# Mutating a minibinder against deoxyribose-phosphate aldolase

The target is deoxyribose-phosphate aldolase from Mycoplasma capricolum subsp. capricolum.

Target sequence: MEIKLNKYIDHTLLKPEATKQDIINLCNQAIQYDFATVCVNTCWTSFCKELLKNSNVGITNVVGFPLGACLTEVKVFEVKKAIENGCDEIDMVLNIGALKDKDYDLVLNDMKEVKKAANDHVVKVILENCLLTREEIIKACELAVEAGLEFVKTSTGFNKSGANIEDIKLMSKVVKNKAQVKAAGGVRTYDDAIAMINAGASRLGTSGSVEIMLKQENKSNY

Starting binder: MSPADAARRLRRARVIFDRVARSGGEKLLKSLTEEEYEAKLEAMIDMTDEEAEAYVKRLVEEVAKQ

Structure prediction before any mutation:
Amino acid sequence: MEIKLNKYIDHTLLKPEATKQDIINLCNQAIQYDFATVCVNTCWTSFCKELLKNSNVGITNVVGFPLGACLTEVKVFEVKKAIENGCDEIDMVLNIGALKDKDYDLVLNDMKEVKKAANDHVVKVILENCLLTREEIIKACELAVEAGLEFVKTSTGFNKSGANIEDIKLMSKVVKNKAQVKAAGGVRTYDDAIAMINAGASRLGTSGSVEIMLKQENKSNY
Amino acid sequence: MSPADAARRLRRARVIFDRVARSGGEKLLKSLTEEEYEAKLEAMIDMTDEEAEAYVKRLVEEVAKQ
């Protein structure tokens, strides 16, 4: 079976200035290409649910986004509200400062509580790789596996840099067959998308999804 | 089960399938037509995660014997 590129894509619009019309356009594009999900902020979840109701396209919500520096109970509340509003998958941001303090009990509990709140919904944890050392990336991936998360994800798209091939390979090696890798941030062209998949990504977060499907370069920053 | 729940379960089945299938390299996924792949996901919709993992592991083992 050849790669079904459309089912690798979480079609993403997370800009704080996104309007109702932008979300309509996002969902229409996702239906047209039958993407895996749309990835949006939680204020759009119920609206997306209505727009997508006759399609196979799911909804991914970001939680504790983009900083990760909020109370675990706040992330849990966001998860519960997102699911109540029709969310299918959760992209949380880890507590980056806690990881740097080597407070692994806190980092692990944060992930476990989010996963518990999500029940049987897919949970992905955003590492924000550009802020981490190689050793911190490894440790975060190990903790995500221990927490039972389904994916480790590179980047929010709101920081200095996004996905790169070496990080995808590293994350894929660490999680092996116990979790999967989502590449996000800077995935713009068809060639970028294929390179990330070949490096071990099984999901892509991108705003340039249509250009990727049309085999055109996407010049946008997310 | 509602249509929305069925769609969500198919998306979760795909996540489990692809994760477990890749533990045997790319051989299982490359051996399937699109129709065969979708049929296997449909078969998983009512499985627990444990049952789904065991099912896909068996498929990986079968392909490895070829």
């Amino acid at each position: 079976m050849e790669i079904k590129l459309n089912k690798y894509i979480d079609h993403t619009l997370l800009k704080p200035e996104a309007t109702k019309q932008d979300i309509i356009n996002l969902c229409n594009q996702a239906i047209q290409y039958d993407f895996a999900t749309v990835c949006v902020n939680t204020c759009w979840t119920s609206f997306c649910k209505e727009l997508l109701k006759n399609s196979n396209v799911g909804i991914t919500n970001v939680v504790g986004f983009p900083l990760g520096a909020c109370l675990t109970e706040v992330k849990v509340f966001e998860v519960k509200k997102a699911i109540e509003n029709g969310c299918d998958e959760i992209d949380m941001v880890l507590n980056i400062g806690a990881l740097k303090d080597k407070d692994y009990d806190l980092v692990l509990n944060d992930m476990k509580e989010v996963k518990k709140a999500a029940n049987d919904h897919v949970v992905k944890v955003i590492l924000e790789n550009c802020l981490l050392t190689r050793e911190e990336i490894i440790k975060a991936c190990e903790l995500a596996v221990e927490a039972g998360l389904e994916f480790v994800k590179t980047s929010t798209g709101f920081n200095k840099s996004g996905a790169n091939i070496e990080d995808i390979k590293l994350m894929s090696k660490v999680v092996k067959n116990k979790a999967q890798v989502k590449a996000a941030g800077g995935v713009r062209t068809y060639d970028d998308a294929i390179a990330m998949i070949n490096a071990g990504a099984s999901r892509l977060g991108t705003s340039g999804s249509v250009e990727i499907m049309l085999k055109q370069e996407n010049k946008s920053n997310y | 089960m509602s249509p929305a729940d069925a769609a969500r379960r198919l998306r979760r089945a795909r996540v489990i399938f692809d994760r477990v299938a890749r533990s045997g390299g790319e051989k299982l996924l490359k051996s399937l037509t699109e129709e065969e792949y979708e049929a296997k996901l449909e078969a998983m919709i009512d499985m627990t995660d444990e049952e789904a993992e065991a099912y896909v592991k068996r498929l990986v083992e079968e392909v490895a014997k070829q």

All structures and outcomes here are computational predictions, judged at the binding interface, and none is measured.

## Helix 1 and its neighbours

Trial 1. With S23Q+G24S+D46A, the binder is predicted to grip the target about the same. Binder position 23, late in helix 1, rests against target N177 as either serine or glutamine, while binder positions 24 and 46 make no lasting contact before or after. The starting design remains the current lead.

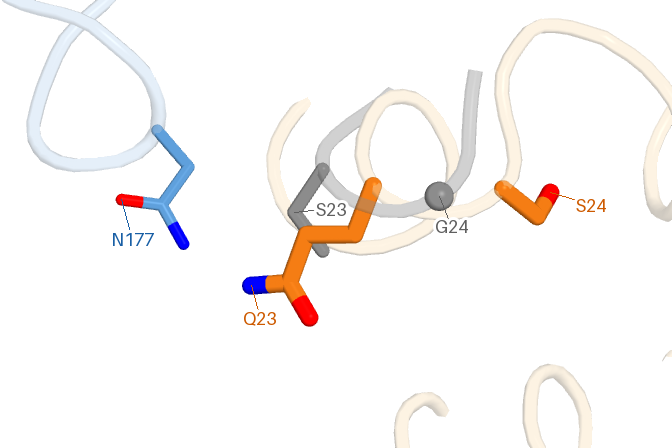
S23Q+G24S near target N177, with old side chains in gray, new ones in orange and target residues in blue. These views use one predicted model apiece and draw its polar contacts as dashes; only those that persist from model to model count as bonds in the text.

Trial 2. Bottom line on R14W+V15R+K30L: far poorer predicted binding. In the current lead, binder R14 lies against target K7, and binder V15 nestles among target V122, E150 and F151. The mutant cannot be placed reliably. A long, charged arginine may suit the valine's partly hydrophobic site badly, but no mutation is isolated.

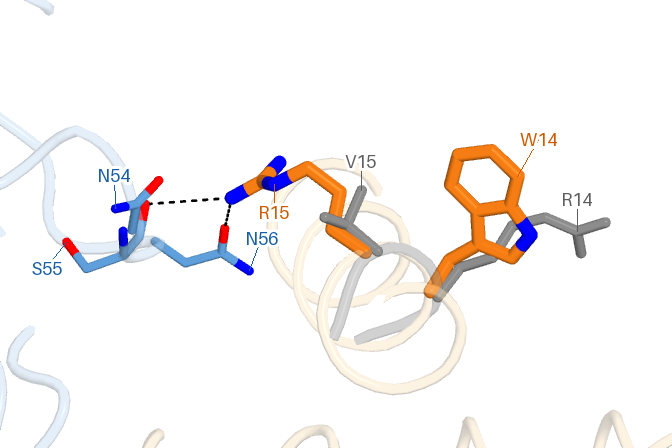
R14W+V15R with target N54, S55 and N56, the earlier binder superimposed on the mutant's pose.

Trial 3. Mutant G25E+K30E+K57Q is classed as affinity-neutral in the prediction and is not kept. Binder position 30, in helix 2, hydrogen-bonds to target M1 backbone to backbone, which plausibly explains why the bond survives a reversal of side-chain charge. Binder positions 25 and 57 have no stable target partner in either version.

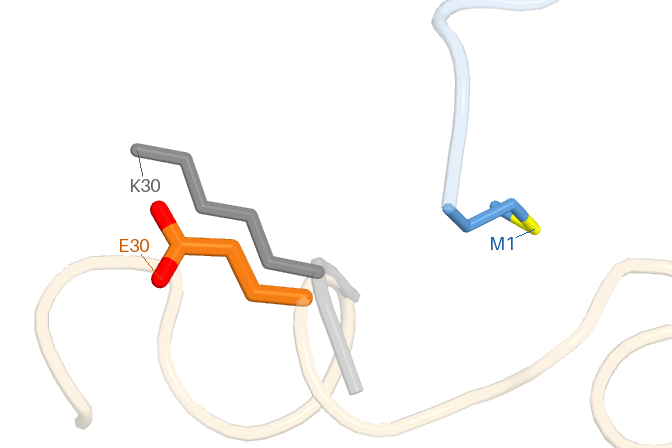
K30E beside target M1.

Trial 4. With A4Y, the modelled grip is about the same. Early in helix 1, binder A4 only grazes target K49. The tyrosine leans on target K49 and G86 and hydrogen-bonds to target D88 and the G86 backbone. Elsewhere, binder E34 loses its packing against target K4. The added contacts bring no evident net benefit, and the current lead stays.

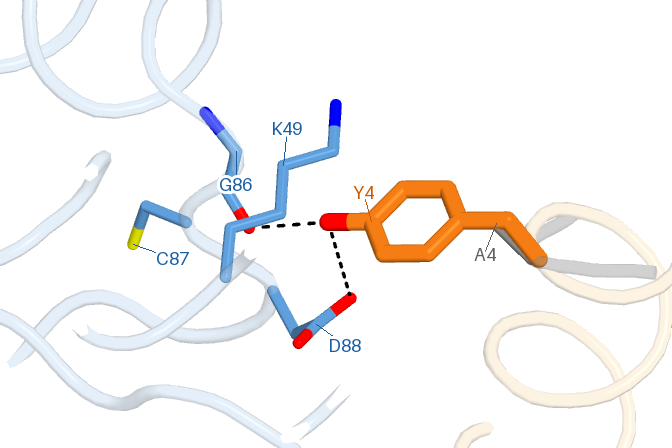
A4Y with target K49, G86, C87 and D88.

Trial 5. Bottom line on S23Q alone: poorer predicted binding. The glutamine still meets target N177, but binder R14 slips off target K7, and binder K30 and L32 lose their backbone hydrogen bonds to target M1. The longer side chain may shift how the binder sits. The same mutation is tolerated in trial 1, so G24S+D46A appears to offset its cost.

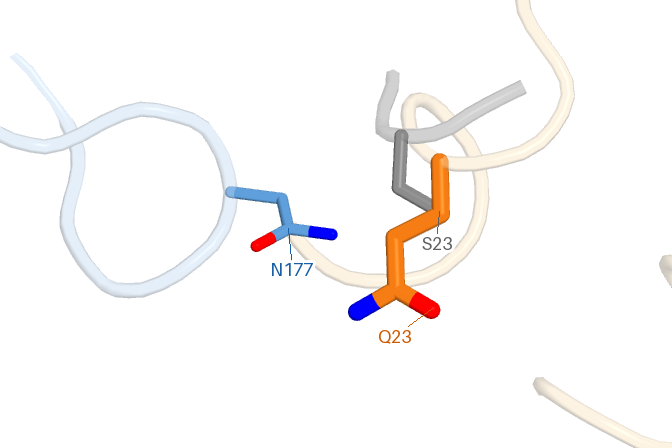
S23Q next to target N177.

## The rim and the middle of helix 1

Trial 6. Mutant P3R+E34Q+D49I is classed as affinity-enhancing in the prediction and becomes the current lead. Binder P3 has no lasting contact, whereas R3 reaches target N54 and S55 and hydrogen-bonds to the N54 backbone, a natural role for a long hydrogen-bond donor beside a loop. In helix 3, binder Q34 gives up the glutamate's salt bridge to target K4 but lies against target M1 and K4. Binder position 49 stays unengaged. The credit belongs to the set as a whole.

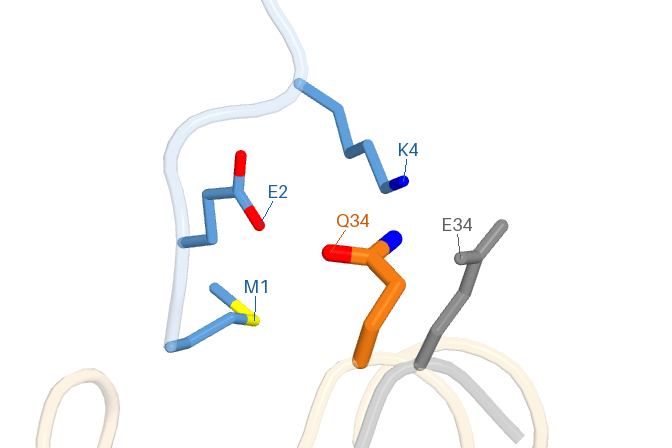
E34Q with target M1, E2 and K4.

Trial 7. With R8T+V15I+D18Q, the binder is expected to hold the target about as well as the current lead, which stays. Binder T8 loses the arginine's salt bridge to target D120 and only brushes target D88. Binder I15 keeps hydrophobic contact with target V122 and F151, and binder Q18 remains marginal. New hydrogen bonds from binder R22 to target S172 and K176 may help balance the loss.

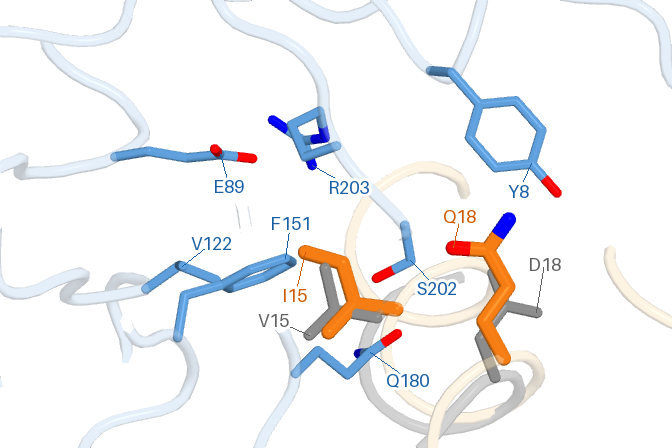
V15I+D18Q with target Y8, V122, F151, Q180 and S202 among the residues drawn.

Trial 8. Bottom line on G24S+K30E+D46A: improved predicted binding, and all three are carried forward. None of the new residues holds a target contact, and binder position 30 even loses its faint touch on target M1. Instead, binder R22 gains hydrogen bonds to target S172 and the K176 backbone, and binder L29 settles against target M1. The benefit looks indirect. Replacing glycine might steady the end of helix 1, though this is not tested separately.

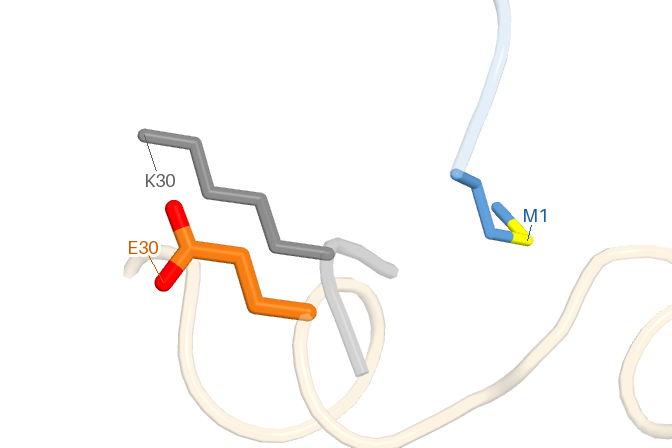
K30E shown with target M1.

## The face opposite target F151 and N177 to Q180, and its flanks

Trial 9. Mutant R19Q is classed as strongly affinity-reducing in the prediction. In the current lead, binder R19 stretches from helix 1 along target N177, K178, A179 and Q180. With glutamine, no dependable binding arrangement emerges. This single mutation isolates R19 as important, probably because its reach and guanidinium group fit this stretch in a way that a shorter, neutral amide cannot.

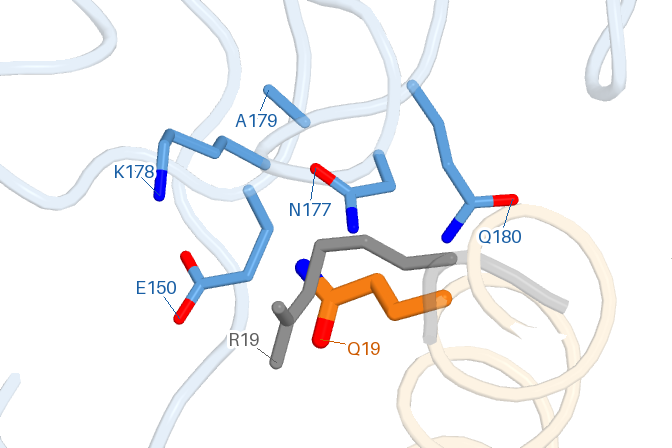
R19Q with target E150 and N177 to Q180.

Trial 10. With R14I+Q34E+V63A, the predicted grip is far worse. Beforehand, binder R14 touches target K7, binder Q34 touches target K4, and binder V63 in helix 4 has no stable target partner. Afterwards the binder's placement is too uncertain to read contacts from. Swapping a long arginine for a short, branched isoleucine could contribute, but so could the other mutations.

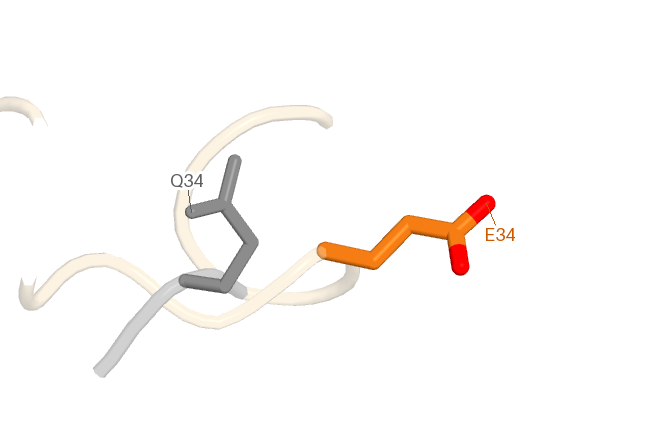
Q34E with the earlier binder superimposed on the mutant's pose and no target residue near enough to draw.

Trial 11. Bottom line on V15Y+R19M+L29M: much poorer computed binding. Locally little seems amiss. Binder Y15 meets target E150, F151 and Q180, and binder M19 covers the same target residues as the arginine, although binder M29 only skims target M1. Earlier in helix 1, binder R8 and R12 both lose their salt bridges to target D120, and R8 pairs with target D88 close to the like-charged target K49. The mutations may together displace the helix and spoil this charge pairing.

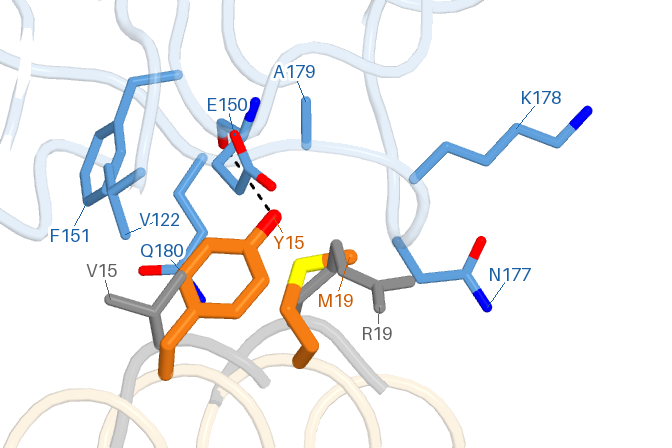
V15Y+R19M with target V122, E150, F151 and N177 to Q180.

Trial 12. Mutant R3K+S23Q+Q34E is predicted to be strongly affinity-reducing. Binder K3 keeps the positive charge but loses the hydrogen bond to the target N54 backbone and hardly reaches that loop, suggesting that charge alone does not replace arginine. Binder Q23 still meets target N177, while binder R19 loses its packing there. Binder E34 regains the salt bridge to target K4, which does not rescue the combination.

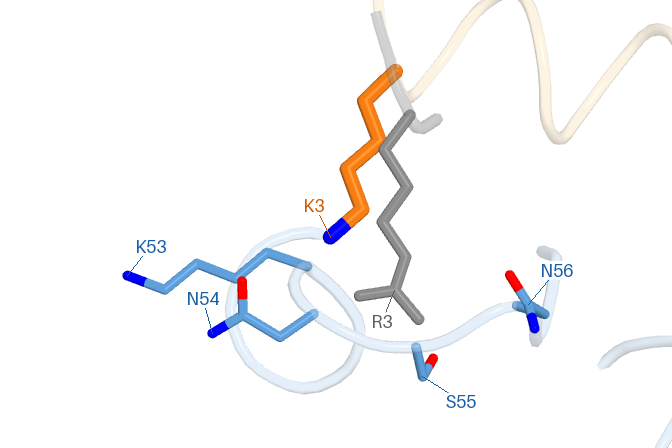
R3K beside target K53, N54, S55 and N56.

Trial 13. With R8T+R19Y+T33K, the binder is modelled as gripping far worse, and its position on the target is unresolved. In the current lead, binder R8 pairs with target D120, binder R19 spans target N177 to Q180, and binder loop residue T33 just grazes target M1. R19Y is the likeliest cause by inference, since R8T is tolerated within trial 7 and replacing R19 alone is very costly in trial 9.

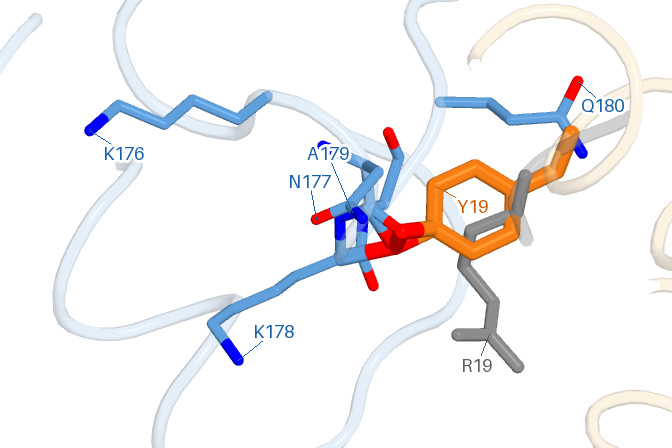
R19Y with target K176 to Q180.

Trial 14. Bottom line on R11S+R14D+R19E: far poorer predicted binding, with no trustworthy placement. In the current lead, binder R11 forms a salt bridge to target D88 and a hydrogen bond to the target N56 backbone. It is removed along with the arginines facing target K7 and N177 to Q180. Helix 1 becomes much less positive, which probably suits the acidic target residues D88, D120 and E150 poorly, though losing R19 could be enough.

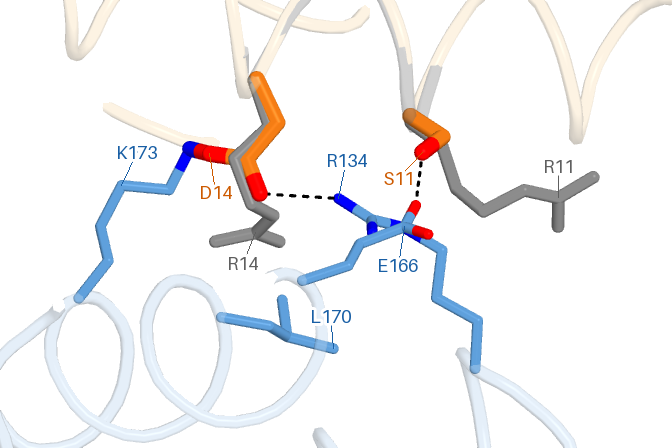
R11S+R14D with target R134, E166, L170 and K173, the earlier binder superimposed on the mutant's pose.

## Helix 4 and the patch around target E150

Trial 15. Mutant I49Y is classed as affinity-neutral in the prediction and is not kept. In helix 4, binder I49 only brushes target D120, whereas the tyrosine lies against target E150 and hydrogen-bonds to it. Binder R9 also gains a salt bridge to target D120. Meanwhile binder S23 leaves target N177 and binder L29 leaves target M1, so gains and losses may cancel.

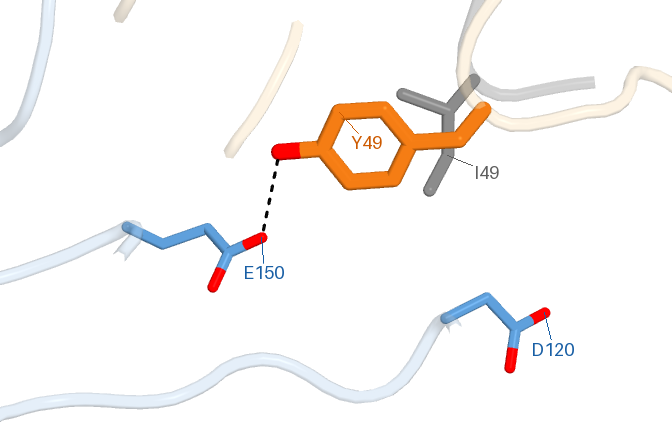
I49Y with target D120 and E150.

Trial 16. With V15T, the predicted grip is far worse. Binder V15 sits against target E150 and F151, while the threonine shifts to target F151, Q180 and S202. Binder R11 and R12 lose their salt bridges to target D88 and D120 respectively, and binder R3 loses its hydrogen bond to target N54. Threonine is nearly valine's shape, with a hydroxyl replacing a methyl, so a nonpolar side chain here appears to help keep helix 1 in register.

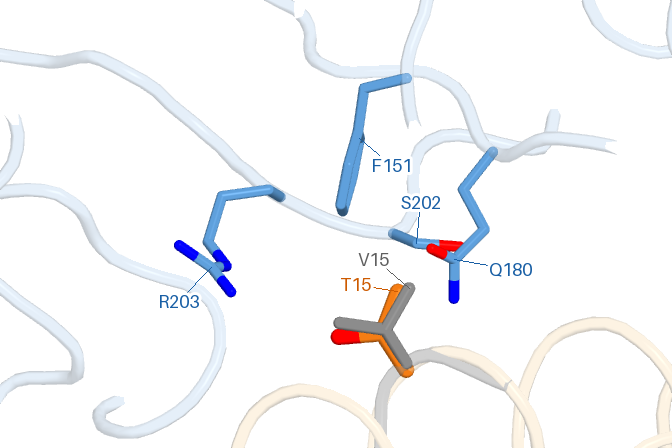
V15T with target F151, Q180, S202 and R203, the earlier binder superimposed on the mutant's pose.

Trial 17. Bottom line on K57E: slightly improved predicted binding, and the mutant becomes the current lead. Binder position 57, in helix 4, makes no lasting target contact as lysine or glutamate. The contacts do not explain this small gain.

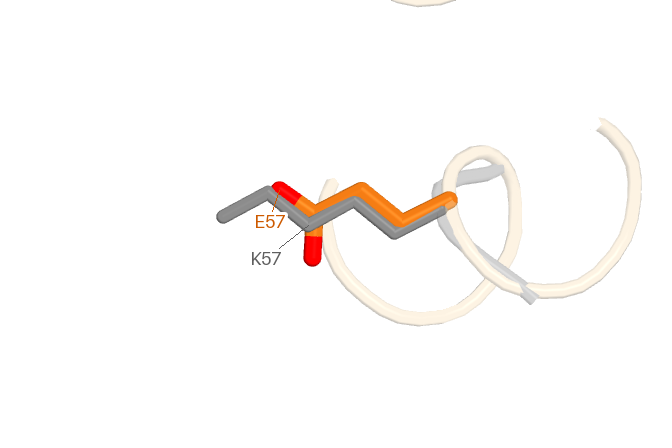
K57E, with no target residue near enough to draw.

## The whole interface

The best design overall carries P3R+G24S+K30E+E34Q+D46A+D49I+K57E, from trials 6, 8 and 17. It is predicted to bind far better than the start, and its interface is modelled with confidence.

Final binder: MSRADAARRLRRARVIFDRVARSSGEKLLESLTQEEYEAKLEAMIAMTIEEAEAYVERLVEEVAKQ

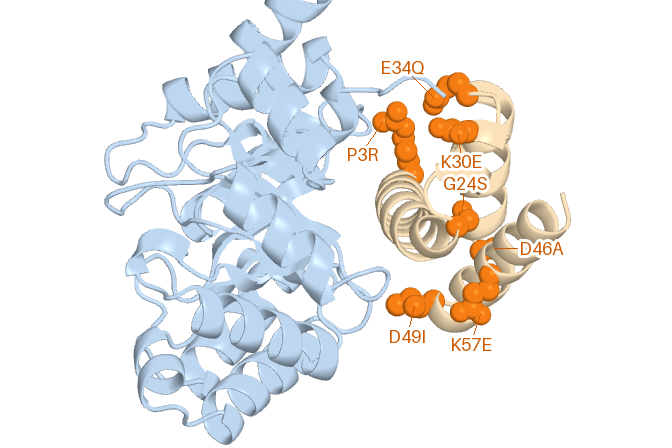
The final complex, with the target in pale blue, the binder in pale orange and side chains that differ from the start as orange spheres.

The predictions favor an arginine-rich helix 1 around a compact hydrophobic residue. The clearest evidence is for binder R19 along target N177 to Q180, and binder V15 against target E150 and F151. Isoleucine is tolerated at binder position 15 in one combination. Binder R8 and R12 pair with target D120, and binder R11 with target D88, although R8 can be given up in at least one setting. Binder R14 lies on target K7. At the ends of the helix, binder R3 hydrogen-bonds to target N54, and binder R22 to target S172 and K176.

At the rim, the predictions favor a small serine at binder position 23, beside target N177. Binder Q34 and Y37 cover the target's N-terminus, and binder I49 rests against target D120. Binder R3, Q34 and I49 are supported as a group, as are S24, E30 and A46, which seem to help indirectly.

The predictions argue against replacing binder R19, placing threonine at position 15 or lengthening S23 to glutamine. Less directly, they also disfavor bulky or charged residues at position 15 and stripping arginines from helix 1. An added hydrogen bond or salt bridge is no assurance of better predicted binding, and the favored designs keep helix 1 seated along its length.